Redesigning a nanobody against 3-hydroxyacyl-ACP dehydratase

Our target is 3-hydroxyacyl-ACP dehydratase from a Cyclobacteriaceae bacterium: MTAIENLIPQRAPMIMIDDLVVASADKAVTKYRVKKNNVFLTDNGYFNESGLVENIAQTAAAQAGYMAHVNGISPAVGFIAAINALEVYDLPCVNSTVETTVTVTNRVFDVVIIEGTVEQNEKLLCRCKMKIFIKPG

Here is the starting nanobody, numbered sequentially like the target: EVQLVESGGGLVQAGGSLRLSCAASGSFSDVYNSGWYRQAPGKQRVVVASIILGDYTVYSNSVKGRFTISRDNAKNTVYLQMNSLKPEDTAVYYCWLRTSGGKYYWGQGTQVTVSS

In silico complex, binder last:
Amino acid sequence: MTAIENLIPQRAPMIMIDDLVVASADKAVTKYRVKKNNVFLTDNGYFNESGLVENIAQTAAAQAGYMAHVNGISPAVGFIAAINALEVYDLPCVNSTVETTVTVTNRVFDVVIIEGTVEQNEKLLCRCKMKIFIKPG
Amino acid sequence: EVQLVESGGGLVQAGGSLRLSCAASGSFSDVYNSGWYRQAPGKQRVVVASIILGDYTVYSNSVKGRFTISRDNAKNTVYLQMNSLKPEDTAVYYCWLRTSGGKYYWGQGTQVTVSS
């Protein structure tokens, strides 16, 4: 299994991240090369808005999985309750690489608020906020 | 187990319309994202349309303005209204569903054939 497959439950063809390159309690960064067989690839070769949002969600899941692993605890299950302030400025093409940053902006009881951004070549492609309910696994 | 059943496909003349339905059954958490992709013979699968959290709709450029995705939460059903059909829309259409907890499901597909 790849390292990502140990951190998130999704499997091919629904994996939207390749590498977790930064992980801490408050921040995670992933990289992803858009695959030709991706289910969110448009017929003119672009990774669409649903794919970008899923890439952000999987980055948050990978962060949580990594933090659970290094702390020696069972991974909790995260439930996406809301996506707010979704703005998509551009779409990445097939075979290009994106870098996604998730920042935890608030934690209150079983609720985590994150802000996600997707960038390519110093250009912001997408941003959103997600409200995630955490339940013990 | 969640099961997705597509219906509404068939043979239609160019310029015609079809409405696809995807009914979900079983026990699962709330739906975060659902949609349709299609695959023509010998081609890669491509996204057609999707809904994020029931109200943010996304369409591929090739279908925008002709197709409309909608969801009936009470019936756990996703619809794809396809108007002004073209022969290049011929494909097997698959619905998919992502739960808020991160599980993906997809159906076995329904054939759409558009004759010229």

Every structure and effect we discuss is predicted, and nothing comes from measurement.

We begin with Y32R/V58L/S100D/Y104F. Binder Y32 touches target V53, I80 and I83, V58 meets target N48 and E49, S100 meets target F79 and I80, and Y104 meets target Q10, M14 and E54. Provided these replacements are present, the predicted hold loosens greatly. No reliable pose emerges, though charges beside hydrophobic residues are plausible culprits.

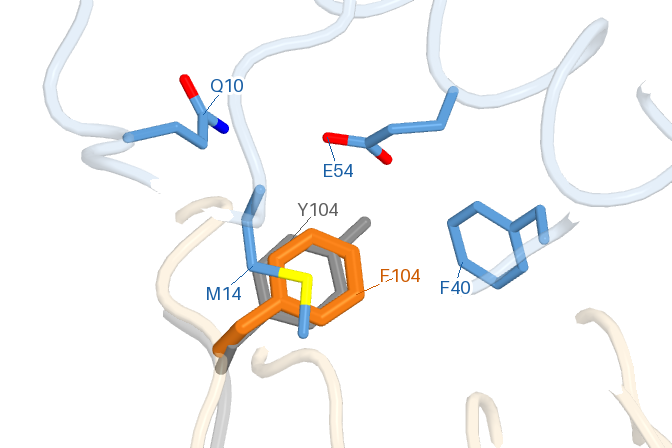
Y104F is shown with the old side chain gray, the new orange, and target Q10, M14, F40 and E54 blue. In every panel, a dashed line is a polar contact in that particular model; the text goes by what most predictions agree on, which may be fewer bonds.

Next comes I52L/Y104F. Binder I52 touches target S50, and Y104 hydrogen-bonds to target E54. Predicted binding is better than that of the parent, our best design so far, so both replacements carry forward. L52 only grazes the target, while F104 keeps the ring's contacts without the hydrogen bond. The hydroxyl seems dispensable, but we cannot credit either replacement alone.

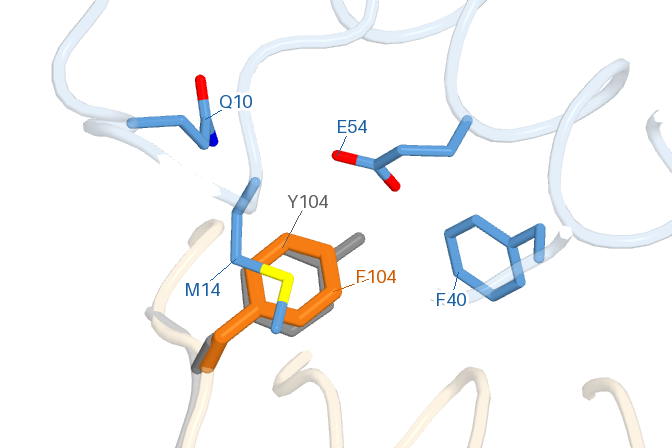
Y104F is shown with target Q10, M14, F40 and E54.

Now take Y32F/N33M/S100I. In CDR1, Y32 touches target I80 and I83 and hydrogen-bonds to E54, while N33 brushes target F40 and S50. In CDR3, S100 shares a backbone hydrogen bond with target I80. As long as these replacements are included, the binder is expected to outbind the parent by far, and it becomes the new parent. F32 lies against target V53, I80 and I83, M33 reaches target S50 and E54, and I100 covers target F79 and I80 while keeping the backbone bond. Together they probably bury more hydrophobic surface.

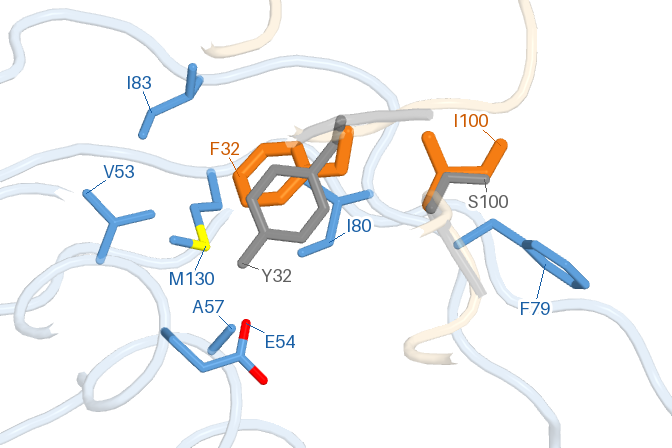
Y32F/S100I is shown with target V53, F79, I80 and I83.

In F32Q/V58L/G101I, we change the ring against target V53, I80 and I83, the valine beside target E49, and a glycine skimming target G78 and F79. The modeled complex suggests much looser binding than the parent's. L58 adds target S50 and I101 finds target V77. Q32 hydrogen-bonds to the target I80 backbone but leaves V53 and I83, perhaps a poor trade on a greasy patch.

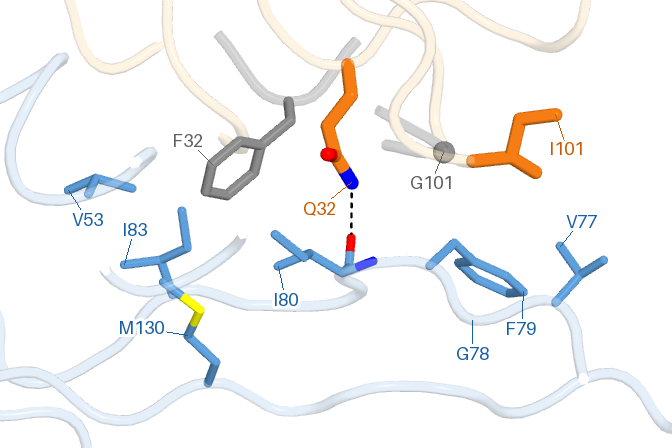
F32Q/G101I is shown with target V53, V77, I80 and I83.

Consider S50K/G101E/F104L. Binder S50 hydrogen-bonds to the target's own S50, G101 lies near target G78 and F79, and F104 touches target M14, F40 and E54. With these replacements present, the predicted hold weakens sharply. The pose is uncertain, so crowding by the long lysine is only a guess.

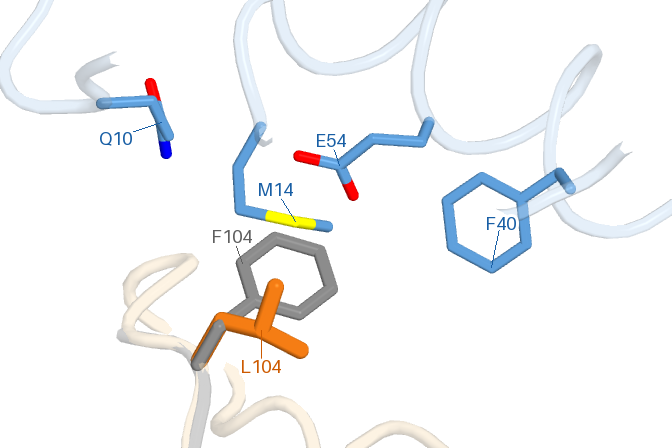
F104L is laid onto the parent's pose beside target M14, F40 and E54.

The next trial is F32Y/I100M/G101N/F104H. F32, I100 and G101 line the target surface around F79 and I80, while F104 faces target M14, F40 and E54. Computed binding is far worse than the parent's. Y32 and M100 preserve their positions' contacts and N101 meets target F79, but H104 loses target F40 and E54. Its smaller, more polar ring may contribute.

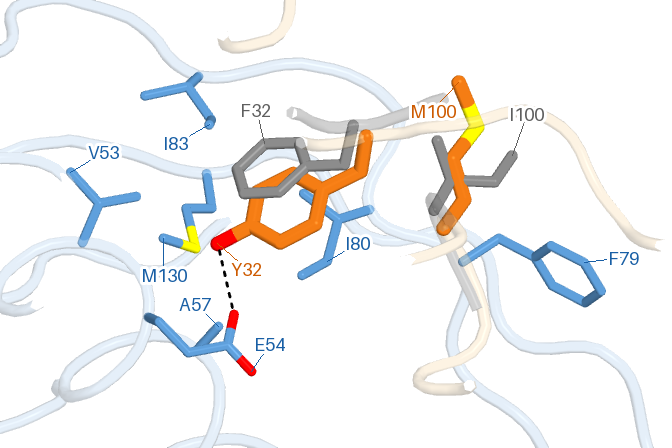
F32Y/I100M is shown with target E54, F79, I80 and I83.

We turn to F32W/L52H/F104Y. F32 and L52 share target V53, and F104 rests on target M14, F40 and E54. With this set included, the binder is predicted to underperform the parent. Yet W32 adds target E54, A57 and M130, H52 hydrogen-bonds to target S50, and Y104 to target E54. These gains do not explain the result, though M33, V47 and L53 of the binder lose contacts.

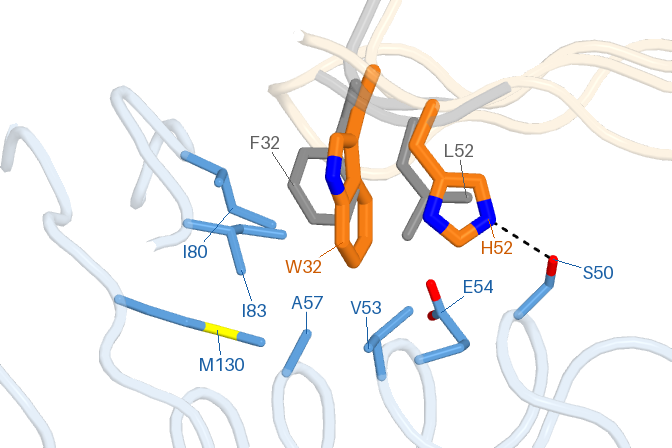
F32W/L52H is shown with target S50, V53, A57 and M130.

F32M/R98K changes the ring on target V53, I80 and I83, and the arginine that forms a salt bridge with target E54. The model suggests looser binding than the parent's. K98 keeps the bridge, but M32 loses target V53. A flexible chain may fill this patch less well, or lysine may imperfectly mimic arginine.

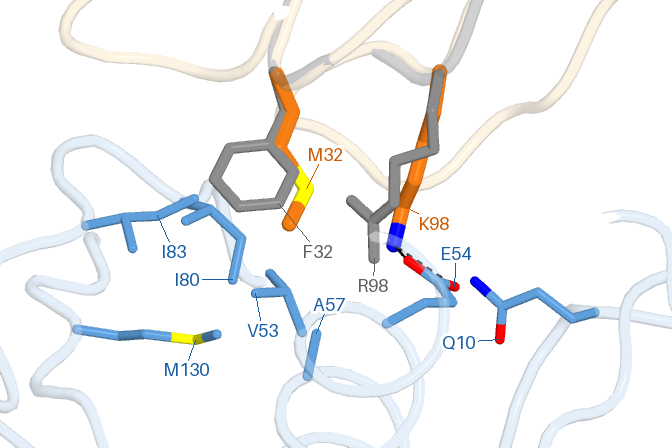
F32M/R98K is shown with target V53, E54, I80 and I83.

Then comes M33F/I100E/G102S. M33 touches target S50 and E54, I100 covers target F79 and I80, and the G102 backbone hydrogen-bonds to target Q10. Given these replacements, the computed hold loosens greatly. F33 finds target V53, E54 and I83, but E100 and S102 both lose their backbone bonds to the target, which likely unsettles CDR3.

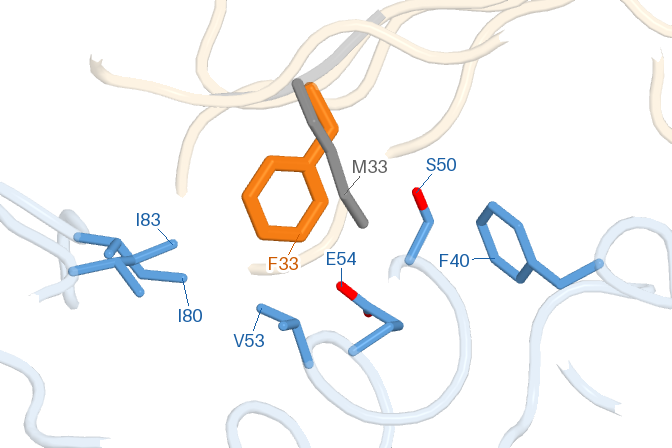
M33F is shown with target S50, V53, E54 and I83.

In M33Y/I100V/F104I, the outgoing M33 and F104 both touch target E54, and I100 sits on target F79 and I80. Predicted binding is much worse than the parent's. Y33 hydrogen-bonds to target E54 and V100 retains isoleucine's partners, but I104 keeps only target M14. Losing the ring's broad face may be the cost.

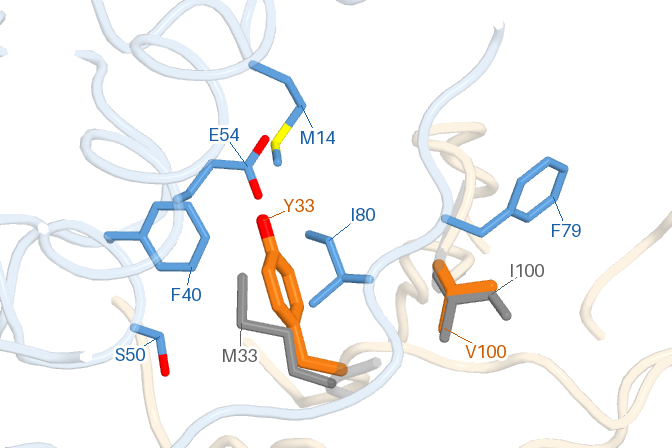
M33Y/I100V is shown with target F40, E54, F79 and I80.

Over in CDR2, L53E/V58H alters residues touching target A82 and E49, respectively. As long as this pair is included, the binder is expected to track the parent closely, and the parent stays. E53 shifts to target I83 and H58 still meets target E49, so these positions appear forgiving.

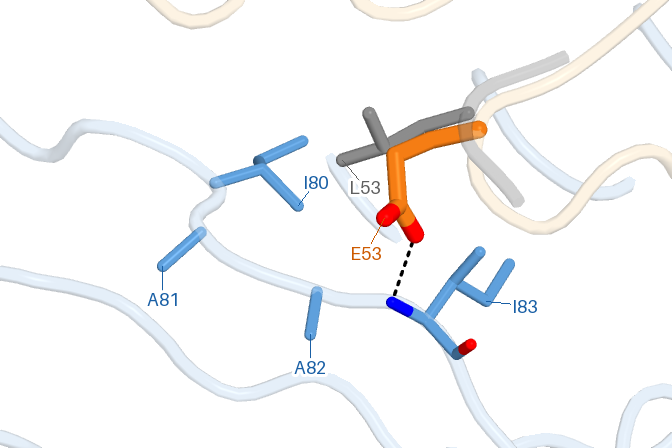
L53E is shown with target I80, A81, A82 and I83.

With I100L/F104K, we revisit the isoleucine on target F79 and I80 and the ring on target M14, F40 and E54. The modeled complex points to far weaker binding than the parent's. L100 keeps only the backbone bond, and K104 forms a salt bridge with target E54 but leaves F40. The charge pair apparently cannot repay the lost hydrophobic contact.

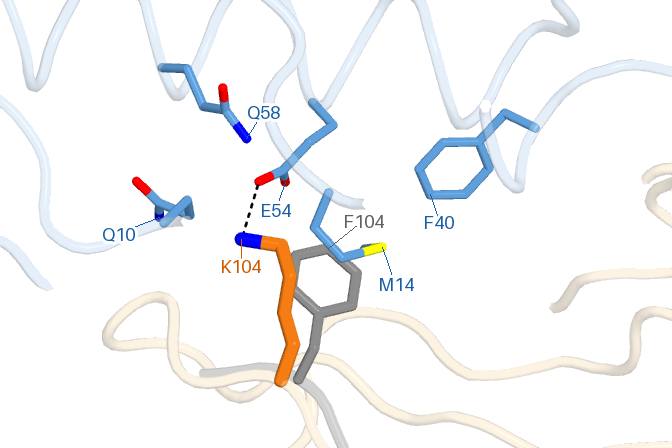
F104K is shown with target Q10, M14, F40 and E54.

Now consider S29P/L53I/Y56R/V58F. S29 has no lasting partner, while L53, Y56 and V58 touch target A82, L86 and E49, respectively. Provided these replacements are present, the predicted hold tightens, and all carry forward. P29 stays off the target, I53 grazes it, R56 hydrogen-bonds to the target L86 backbone, and F58 spans target E49 and L86. Better coverage there may help, as might a proline-stiffened CDR1, but we cannot separate them.

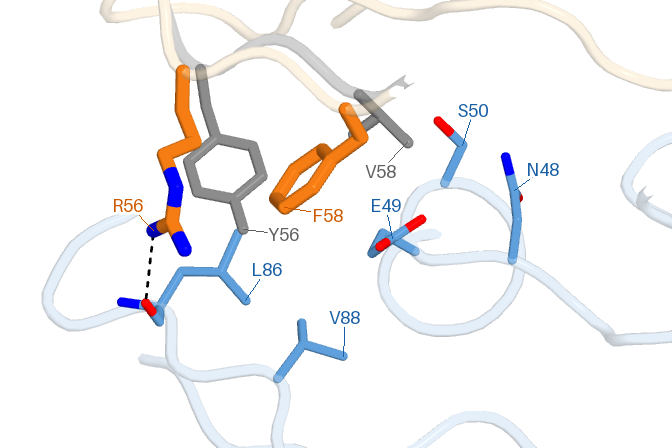
Y56R/V58F is shown with target N48, E49 and L86.

Next is I53E/R98E/F104Y. I53 skims target A81 and I83, R98 pairs with target E54, and F104 touches that same glutamate. Modeled binding is far worse than the parent's. E53 remains peripheral and Y104 hydrogen-bonds to target E54, but E98 puts a negative charge beside that acid. Repulsion is a likely cause, and G102 also loses its bond to target Q10.

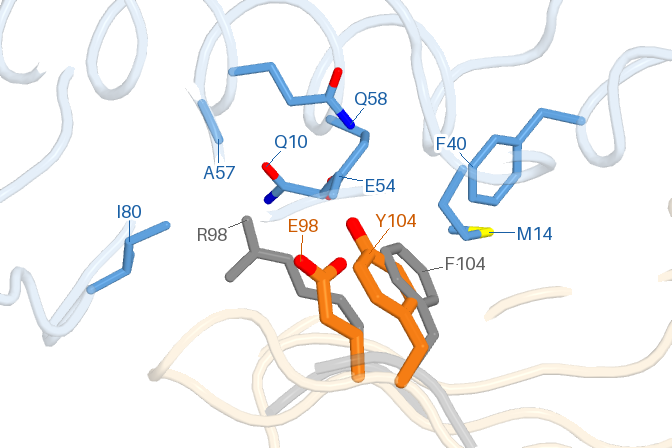
R98E/F104Y is shown with target Q10, M14, F40 and E54.

F32L/M33Y/F104R changes the ring on target V53, I80 and I83, the methionine on target S50 and E54, and the ring on target M14, F40 and E54. Carrying this set, the binder is expected to fall far short of the parent. We have no dependable pose to interpret, though removing both phenylalanines plausibly hurts.

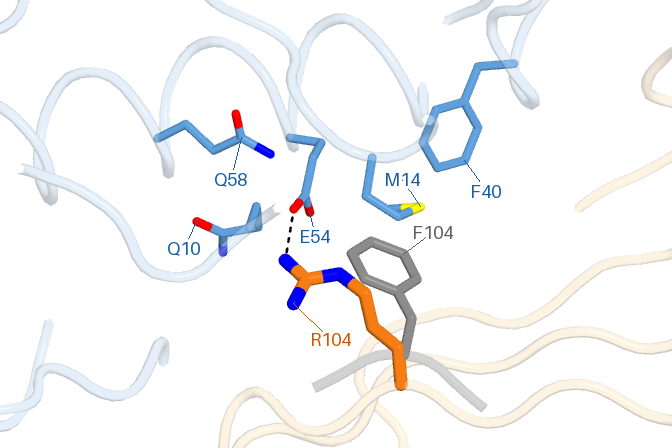
F104R is shown with target Q10, M14, F40 and E54.

I53G/R98L replaces a light contact with target A81 and I83 and the charged partner of target E54. The model suggests much looser binding than the parent's. G53 makes no lasting contact, and L98 touches target E54 without balancing its charge, which again implicates the salt bridge.

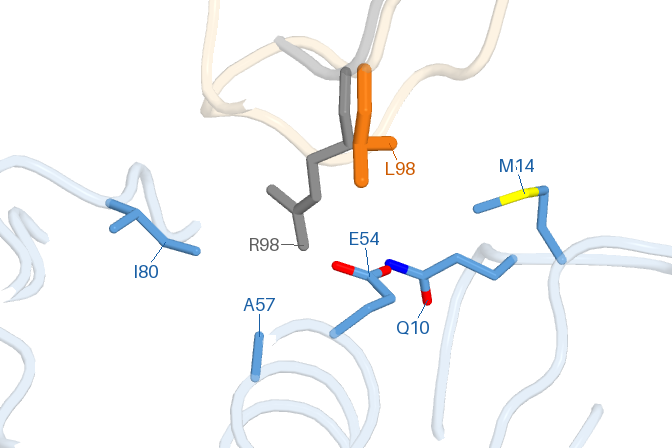
R98L is shown with target Q10, E54, A57 and I80.

Our best design therefore carries S29P/Y32F/N33M/I52L/L53I/Y56R/V58F/S100I/Y104F. Its interface is confidently modeled, and it is predicted to bind far better than the start: EVQLVESGGGLVQAGGSLRLSCAASGSFPDVFMSGWYRQAPGKQRVVVASILIGDRTFYSNSVKGRFTISRDNAKNTVYLQMNSLKPEDTAVYYCWLRTIGGKFYWGQGTQVTVSS

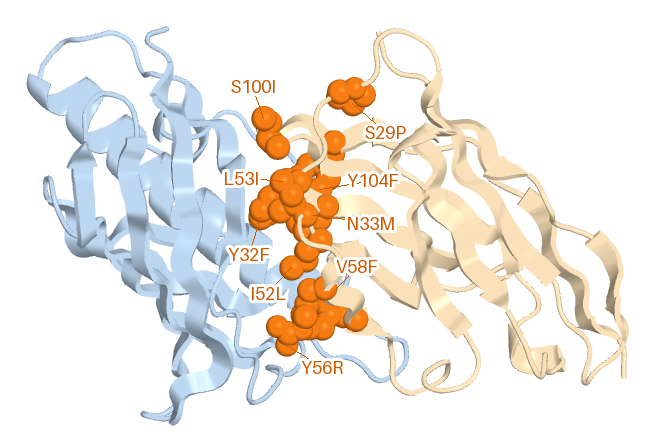
The whole complex shows the target in pale blue, the binder in pale orange, and side chains changed from the start as orange spheres.

So what does this target want? Our replacements came in groups, so each preference is an inference. The predictions favor hydrophobic side chains of suitable shape: phenylalanine at binder position 32 for target V53, I80 and I83, methionine at 33 alongside it, isoleucine at 100 for target F79 and I80, and phenylalanine at 104 for target M14 and F40. They favor arginine at 98 opposite target E54, and backbone hydrogen bonds from binder I100 and G102. Around target L86, they favor a combination including binder R56 and F58, while binder position 53 seems tolerant. Binder V46, V47, S62, W96 and W106 also support the interface but remain untested.

The predictions argue against charges at binder positions 32 and 100, giving up the positive charge at 98, and losing the six-membered ring at 104. An extra hydrogen bond or salt bridge does not appear to make up for lost hydrophobic fit.